# Mutating a nanobody against a fungal thioesterase domain-containing protein

The target, a thioesterase domain-containing protein from Venturiales, has the sequence: MAPAKGINSYLHVDLSQPIEGRIKSLQQEIIASPDYAGFDVSGLKQCKLISASVEKQSSTWELTVTPELCNKSGNLHGGAAATLLDTLTSTAFLTIAKEGFLDAGHVSRALNTTYLRPVPVGSVCRVECEVVAAGKNTAMARGVIYSADGKACVHCAHDKAVFKKAKL

The starting binder, a nanobody of 116 residues, has the sequence: QVQLVESGGGLVRTGGSLRLSCAASGSTFAKKSTKWYRQAPGLQREWIATIKSKKPVIYASSVEGRFTGSRENEETVYLYLNNLEPEDTAVYYCEVTDEDTKPKYWGQGTQVTVSS

Modelled complex:
């Protein structure tokens, strides 16, 4: 079943806010909405926005790896990492969204995740997300989860289809 | 004619607290989004908080944990300023945006001055 109407914050971007407000609003729509109980909620609650840059077209997050995000070996589950990067890389597009551009929603076409190093439970990671390319119909973002000592642990390339608002 | 009236500013020492309020005067509009901004001398206006009905308040990182926004009724919102620092010295403005019509309304602001 498709998600309920109005849950996808990318369909209702409040451009009257600066990019920090836009990104925090998206996170709140997921983690604090009474109408949403998706499996991504617990992981996104462990993410804190550190910074966002219009110049670098990027967002930087802190991720705390809690036990419920981990596999049997006590490391960040590959599926949890992919789920987080799906959303977190998408937040980079909010740094360049404007009226008529990236303001009507987008959906994943591909999410390519490469697991480079294990991320143990209790880790406090830096997640760096950036726009690679964005056009009227397609967009690409990249994300990396870094360990506290700066080593790349998970890399993500995220291809999206971009929608336009209906204006008839 | 609608006017937004900010109040509650003043002079306070470092570490002090203030409560700012934003009230509509004249006619009432649907208040779907109320934002607080501040402007220090010589700087661009800085967004600090967004208050929407039935949603948690979102804050700029510069004030998160120290400032608290709340809505008391359809026509009044508050911004509680705690643990104030000299860098918080500014004129504080509220802004109301009606998403259906896109007009923005704001008042003349209220001065907050934080002394050491």
């Amino acid at each position: 079943m498709a998600p309920a109407k109005g849950i996808n914050s990318y369909l209702h971007v409040d451009l009257s806010q600066p990019i920090e407000g836009r990104i925090k609003s998206l996170q709140q729509e997921i983690i604090a909405s009474p109408d949403y109980a998706g499996f991504d909620v617990s992981g996104l609650k462990q993410c804190k926005l550190i910074s966002a840059s219009v110049e670098k077209q990027s967002s930087t997050w802190e991720l705390t790896v809690t036990p419920e995000l981990c596999n049997k070996s006590g490391n960040l589950h590959g599926g949890a990492a992919a789920t987080l990067l799906d959303t977190l890389t998408s937040t980079a597009f909010l740094t360049i969204a404007k009226e008529g551009f990236l303001d009507a929603g987008h959906v994943s076409r591909a999410l390519n995740t490469t697991y480079l190093r294990p991320v143990p439970v209790g880790s406090v990671c830096r997640v760096e997300c950036e726009v690679v390319a964005a056009g009227k119909n397609t967009a690409m973002a990249r994300g990396v989860i870094y360990s506290a000592d700066g080593k790349a642990c998970v890399h993500c390339a995220h291809d999206k289809a971009v929608f336009k608002k209906a204006k008839l | 004619q609608v006017q937004l009236v900010e109040s509650g500013g003043g002079l306070v020492r470092t570490g002090g607290s203030l409560r700012l309020s934003c009230a509509a005067s004249g006619s009432t509009f649907a208040k779907k989004s109320t934002k607080w901004y501040r402007q220090a001398p010589g700087l661009q206006r800085e967004w600090i908080a967004t208050i929407k009905s039935k949603k948690p308040v979102i804050y700029a990182s510069s004030v998160e944990g120290r400032f608290t926004g709340s809505r008391e009724n359809e026509e009044t919102v508050y911004l509680y300023l705690n643990n104030l620092e000299p860098e918080d010295t500014a004129v504080y403005y509220c802004e109301v945006t009606d998403e259906d019509t896109k007009p923005k309304y704001w008042g003349q602001g209220t001065q907050v001055t934080v002394s050491s």

The site comprises a target loop bearing Asp14, Ser16, Gln17 and Pro18, the following helix from Glu20 to Ala32, and Glu99 in a separate loop. The nanobody meets it with its three complementarity-determining regions (CDRs) and part of its framework. Residues are numbered sequentially along each chain, without an antibody numbering scheme.

All structures and effects described here come from computation, and none from experiment. Each variant is made from, and compared with, the best design so far, called the template.

1. The mutations p.Thr50Asn/p.Ile58Val alter CDR2, where Thr50 hydrogen-bonds to and packs against target Gln17, and Ile58 rests on target Lys24 and Ser25. The variant shows poorer predicted binding. No reliable complex emerges, so the new contacts cannot be described and neither mutation can be singled out.

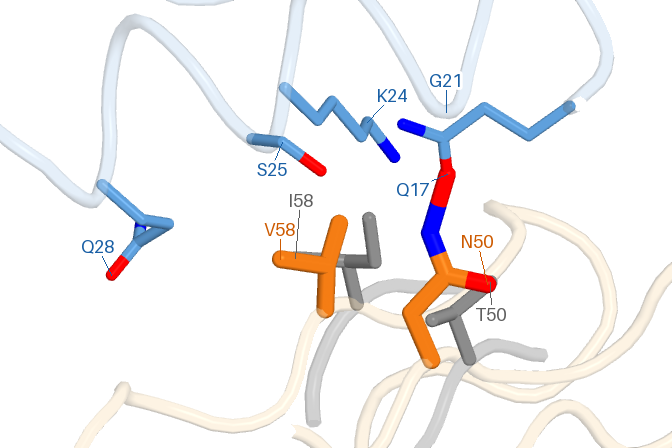
Mutations p.Thr50Asn/p.Ile58Val near target Gln17, Lys24 and Ser25, with old side chains gray, new ones orange and target residues blue, as in all close-ups. Each close-up shows one of several predicted models, with close polar atoms joined by dashes; some don't hold up in repeat predictions, and the text doesn't count them.

2. The mutation p.Lys35Thr replaces a CDR1 lysine that forms a salt bridge with target Asp14, hydrogen-bonds to Ser16 and lies against Ser16 and Gln17. It is expected to lower affinity for the target. The binder's placement becomes uncertain. Threonine is short and neutral, so it probably cannot replace the lysine's reach or its pairing with the aspartate.

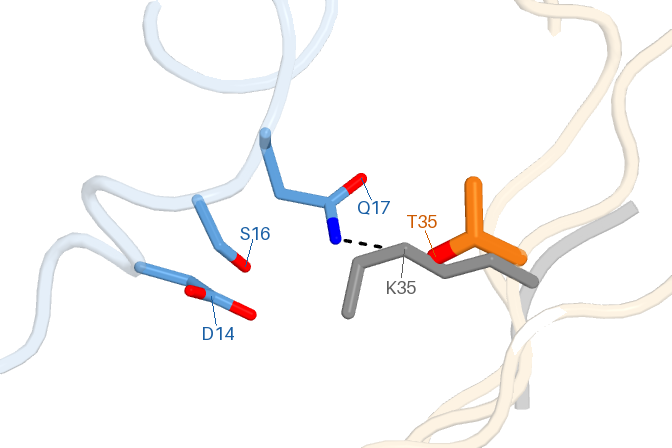
Mutation p.Lys35Thr with target Asp14, Ser16 and Gln17.

3. In p.Pro56Glu/p.Lys102Arg, the CDR2 proline being replaced packs against target Gln28 and Ala32, and the CDR3 lysine pairs with target Glu99. Set against the template, the variant is predicted to be inferior. Again there is no dependable model of the complex. A glutamate near target Glu29 could be repelled, but its effect cannot be separated from that of the arginine.

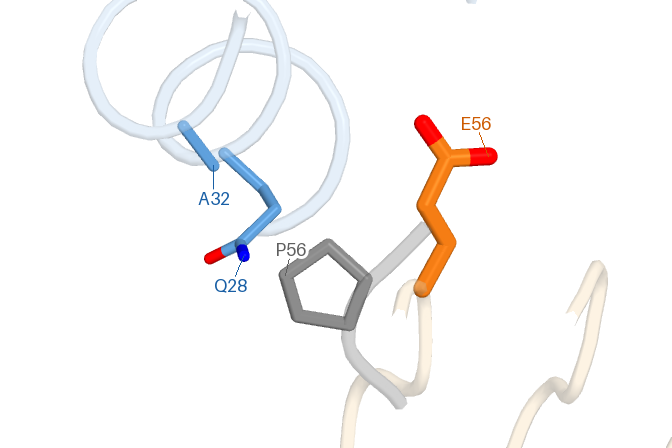
Mutation p.Pro56Glu with target Gln28 and Ala32.

4. The mutations p.Pro56Val/p.Ile58Val change two CDR2 residues on the target helix, Pro56 over Gln28 and Ala32, and Ile58 over Lys24 and Ser25. The variant shows much better predicted binding and becomes the template. Val56 packs against target Gln28 and Glu29, while Val58 keeps the isoleucine's partners and adds Gln28. Binder Lys52 takes over the salt bridge to target Glu29 from Lys55, whose backbone now hydrogen-bonds to target Gln28. Replacing proline may let CDR2 settle more closely along the helix, although the gain belongs to the pair of mutations.

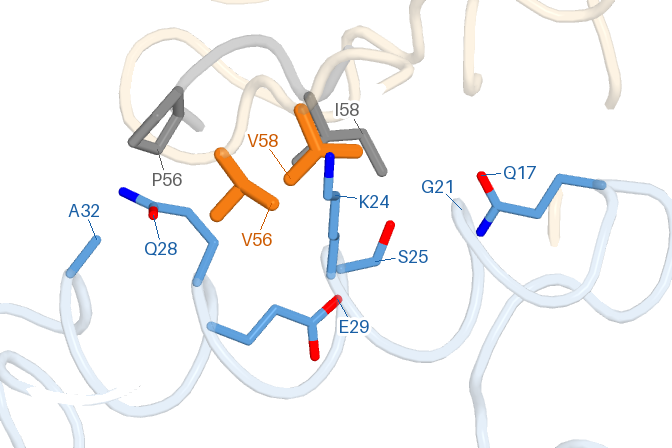
Mutations p.Pro56Val/p.Ile58Val with target Lys24, Ser25, Gln28, Glu29 and Ala32.

5. The pair p.Ser33Met/p.Lys102Arg affects a CDR1 serine that grazes target Asp14 and the CDR3 lysine paired with target Glu99. It is expected to lower affinity. Met33 packs against the aspartate and Arg102 preserves the salt bridge, so the contacts offer no clear explanation.

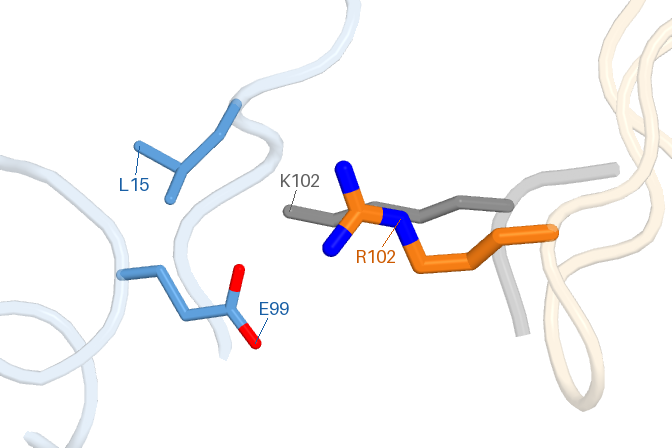
Mutation p.Lys102Arg with target Leu15 and Glu99.

6. The mutation p.Val56Thr exchanges a methyl group for a hydroxyl in the residue lying on target Gln28 and Glu29. Compared with the template, its computed binding is inferior. Thr56 makes only glancing contact with those residues. Because valine and threonine have nearly the same shape, the result suggests a preference for a nonpolar surface against the methylene groups of these target side chains.

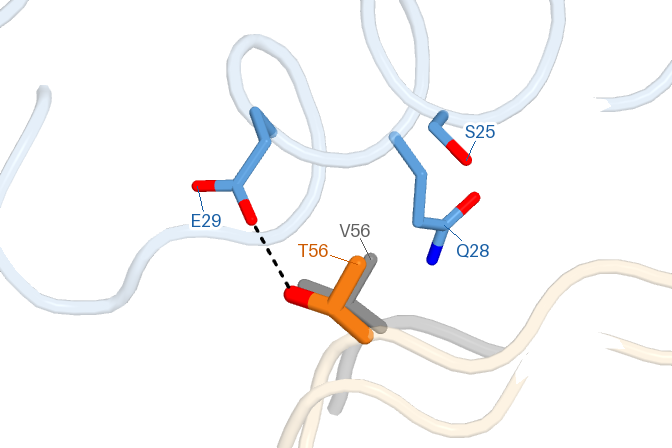
Mutation p.Val56Thr with target Ser25, Gln28 and Glu29.

7. The mutations p.Lys52Tyr/p.Lys55Gly remove two CDR2 lysines, the first paired with target Glu29 and the second bonded through its backbone to target Gln28. The variant shows poorer predicted binding. Tyr52 packs against target Asp14 and Ser25 and hydrogen-bonds to Gln17 and Ser25, but Gly55 has no stable contact and binder Val56 leaves target Glu29. The tyrosine's new interactions apparently fail to make up for these losses and the missing salt bridge.

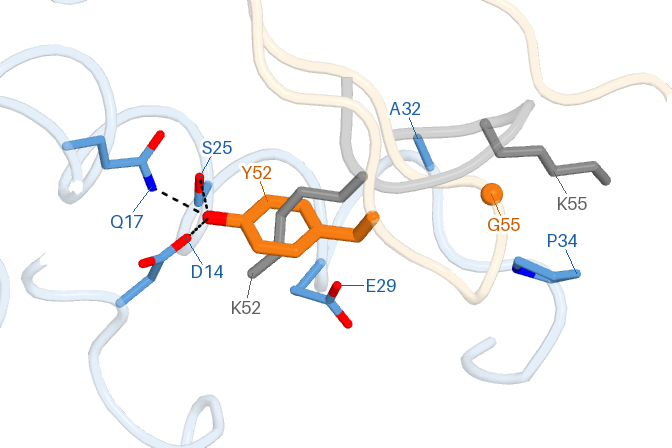
Mutations p.Lys52Tyr/p.Lys55Gly with target Asp14, Gln17, Ser25, Glu29 and Pro34.

8. In p.Thr50Gln/p.Tyr59Phe, the original CDR2 residues hydrogen-bond to the target, Thr50 to Gln17 and Tyr59, through its backbone, to Lys24. The mutations are expected to lower affinity. Both bonds survive, and Gln50 also packs against target Gln17 and bonds to Ser25. The contacts do not account for the decline, and they show that an extra hydrogen bond need not improve a design.

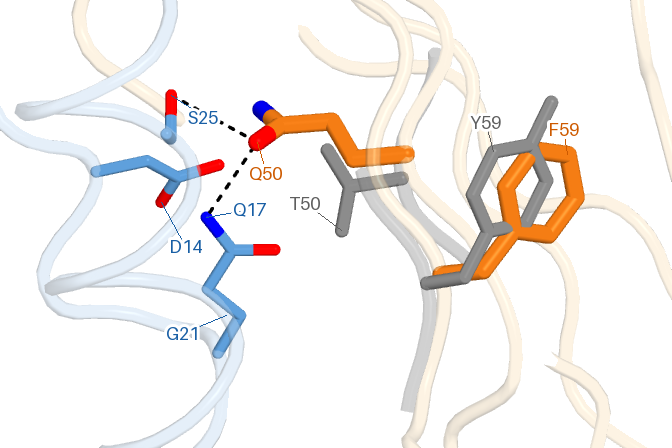
Mutations p.Thr50Gln/p.Tyr59Phe with target Asp14, Gln17, Gly21 and Ser25.

9. The pair p.Ala30Ser/p.Val56Gly changes a CDR1 alanine with no lasting target contact and the valine on target Gln28 and Glu29. Against the template, the variant is predicted to be far inferior. Ser30 stays clear of the target, and Gly56 only brushes Gln28. Binder Lys52 and the Val57 backbone gain hydrogen bonds to that glutamine, but Lys55 loses its own, and Val58 leaves target Ser25. Lost packing at position 56 is the likelier cause, in keeping with variant 6.

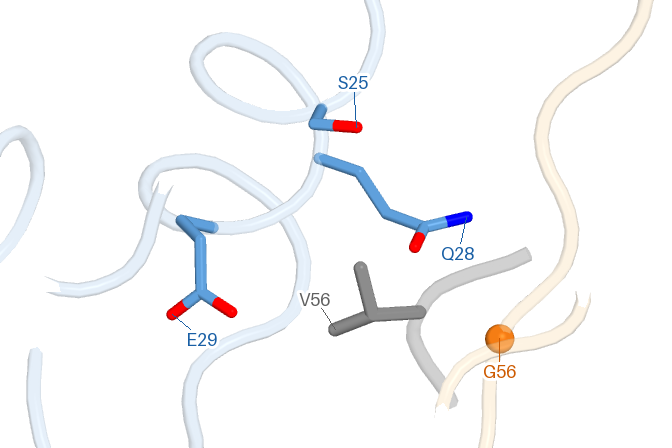
Mutation p.Val56Gly with target Ser25, Gln28 and Glu29.

10. The mutations p.Lys55Gly/p.Thr97Ile replace the lysine whose backbone bonds to target Gln28 and a CDR3 threonine that lightly touches target Asp14. The variant shows much poorer predicted binding. Neither new residue holds a contact, and binder Lys54 comes close to target Lys5. A more flexible CDR2 and repulsion between these positive charges may both contribute, as may the isoleucine.

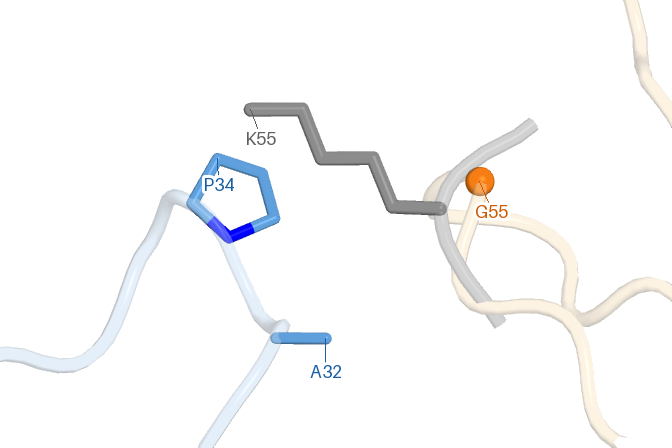
Mutation p.Lys55Gly with target Ala32 and Pro34.

11. The mutation p.Lys55Tyr alone replaces the same lysine, with its backbone bond to target Gln28. It is expected to raise affinity, and the variant becomes the template. Tyr55 packs against target Pro34, just beyond the helix. Aromatic rings sit well on proline rings, which plausibly explains the gain. Elsewhere, binder Lys35 and Tyr37 regain contacts with target Ser16, while Val58 loses its contact with target Ser25.

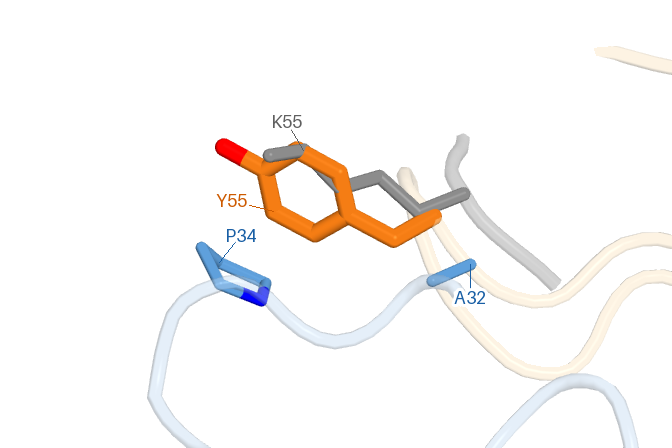
Mutation p.Lys55Tyr with target Ala32 and Pro34.

12. In p.Val58Ser/p.Asp100Ser, the valine being replaced rests on target Lys24 and Gln28, whereas the CDR3 aspartate has no stable partner. Set against the template, the variant has far inferior computed binding. The binder shifts, and Ser58 now meets a different patch, hydrogen-bonding to target Gln57 and the backbone of target Val54. Ser100 remains unengaged, and binder Lys35 stops packing against target Ser16. The nonpolar valine probably helps to hold CDR2 on the helix.

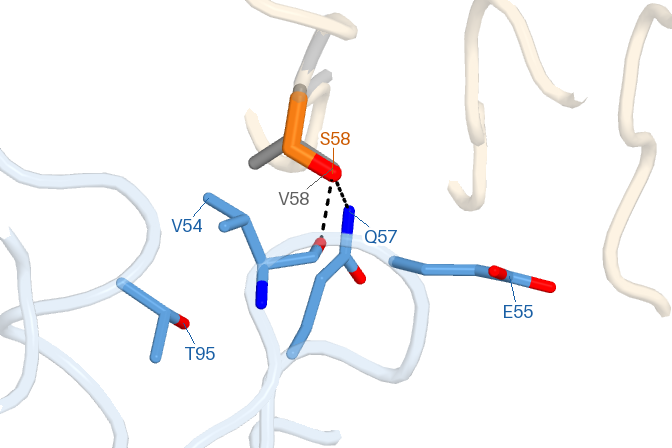
Mutation p.Val58Ser with target Val54, Glu55, Gln57 and Thr95, the old binder being superimposed on the new pose.

13. The mutations p.Tyr55Gly/p.Val56Gly remove the side chains lying on target Pro34 and on target Gln28 and Glu29. The variant shows much poorer predicted binding. Gly55 has no persistent contact, and Gly56 merely skims target Gln28. Binder Lys52 and Val57 again bond to that glutamine, while Lys35 and Tyr37 lose contacts with target Ser16. Adjacent glycines likely cost both packing surface and loop rigidity.

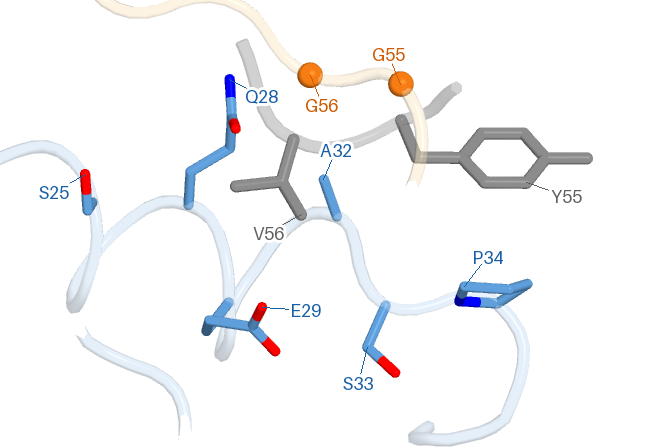
Mutations p.Tyr55Gly/p.Val56Gly with target Gln28, Glu29, Ala32 and Pro34.

14. The pair p.Lys52Phe/p.Thr97Leu replaces the lysine paired with target Glu29 and a threonine that now grazes target Ser16. It is expected to lower affinity sharply. Phe52 packs against target Asn8 and Ser25, and Leu97 still scarcely reaches Ser16. Binder Val56 leaves target Glu29, and Tyr37 loses its bond to the target Ser16 backbone. Together with variant 7, this suggests that an aromatic ring is a poor substitute for the charge at position 52, though both variants carry a second mutation.

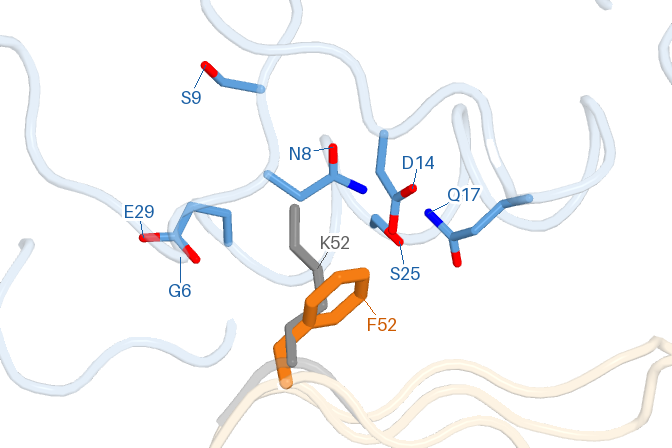
Mutation p.Lys52Phe with target Asn8, Asp14, Gln17, Ser25 and Glu29.

15. The mutation p.Asp100Arg reverses the charge of a CDR3 residue with no lasting target contact. In predicted binding, the variant is essentially indistinguishable from the template, which is retained. Arg100 also finds no stable partner, so charge here appears to matter little.

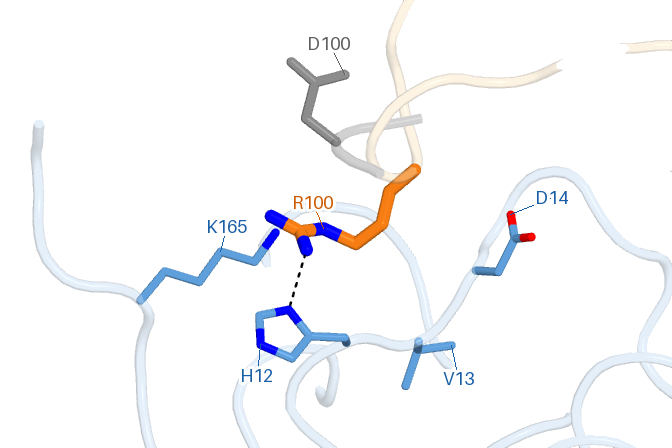
Mutation p.Asp100Arg with target His12, Val13, Asp14 and Lys165, the old binder being superimposed on the new pose.

16. The mutations p.Tyr55Asn/p.Val57Tyr change the tyrosine on target Pro34 and a CDR2 valine at the edge of target Gln28. The variant shows poorer predicted binding. Asn55 still packs against the proline, Tyr57 remains marginal, and binder Lys35 and Tyr37 lose contacts with target Ser16. A small polar amide may cover proline less well than an aromatic ring, but Tyr57 could share responsibility.

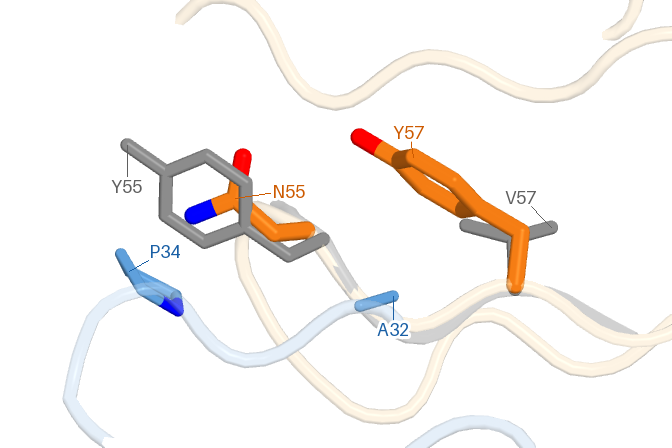
Mutations p.Tyr55Asn/p.Val57Tyr with target Ala32 and Pro34.

17. The pair p.Thr34Ile/p.Pro103Thr alters residues in CDR1 and CDR3, neither in steady contact with the target. It is expected to raise affinity, and the variant becomes the template. The new residues also stay off the target, but others adjust. Binder Ser33 packs against target Asp14, Lys52 hydrogen-bonds to the target His12 backbone, and Thr97 bonds to target Ser16. Binder Lys35 loses its packing on that serine, and Tyr37 loses its bond to it. The benefit is probably indirect, through loop shape, and cannot be assigned to either mutation alone.

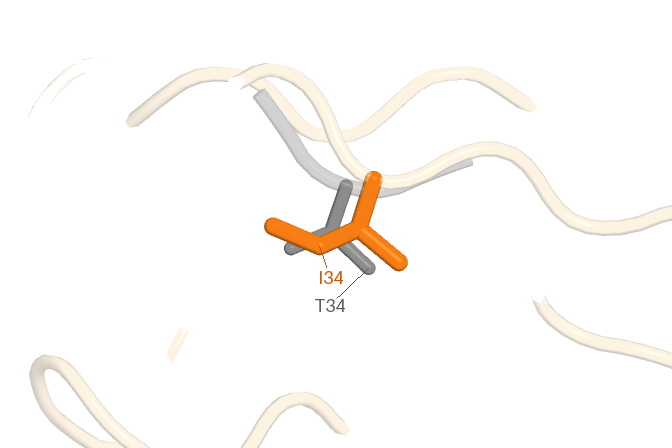
Mutation p.Thr34Ile, with no target residue near enough to be drawn.

Variant 17 is the best design overall. It carries p.Thr34Ile/p.Lys55Tyr/p.Pro56Val/p.Ile58Val/p.Pro103Thr, has a confidently modelled interface, and is predicted to bind far better than the starting nanobody.

Its sequence is: QVQLVESGGGLVRTGGSLRLSCAASGSTFAKKSIKWYRQAPGLQREWIATIKSKYVVVYASSVEGRFTGSRENEETVYLYLNNLEPEDTAVYYCEVTDEDTKTKYWGQGTQVTVSS

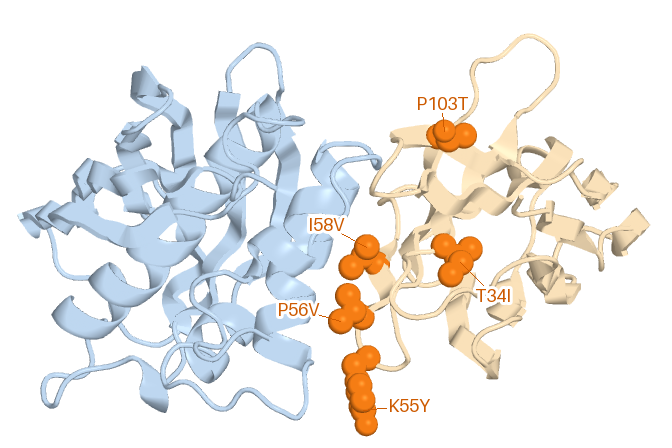
The final complex, with the target pale blue, the binder pale orange, and side chains that differ from the start shown as orange spheres.

Against this target, the predictions favor nonpolar CDR2 side chains laid along the helix. These are an aromatic residue at binder position 55 over target Ala32 and Pro34, valine at 56 against Gln28 and Glu29, and valine at 58 against Lys24, Ser25 and Gln28. They also favor keeping binder Lys35 opposite target Asp14 and, less certainly, binder Lys52 opposite target Glu29.

The final model has further support from binder Thr50 at target Gln17, Thr97 at Ser16, and Lys102 at Glu99, although that lysine also lies near the like charge of target Lys165. At the start of the helix, binder Trp47 covers target Pro18, Glu20 and Gly21, binder Ser61 bonds to Glu20, and binder Glu64 and the Tyr59 backbone engage Lys24. Of these, Trp47, Ser61 and Glu64 are untested by mutation.

The predictions disfavor glycine at binder positions 55 and 56, small polar residues at 56 and 58, aromatic rings at 52, and loss of the lysine at 35, though much of this evidence comes from paired mutations. Position 100 tolerates a charge reversal, and residues outside the interface are worth varying when they may reshape the loops that contact the target.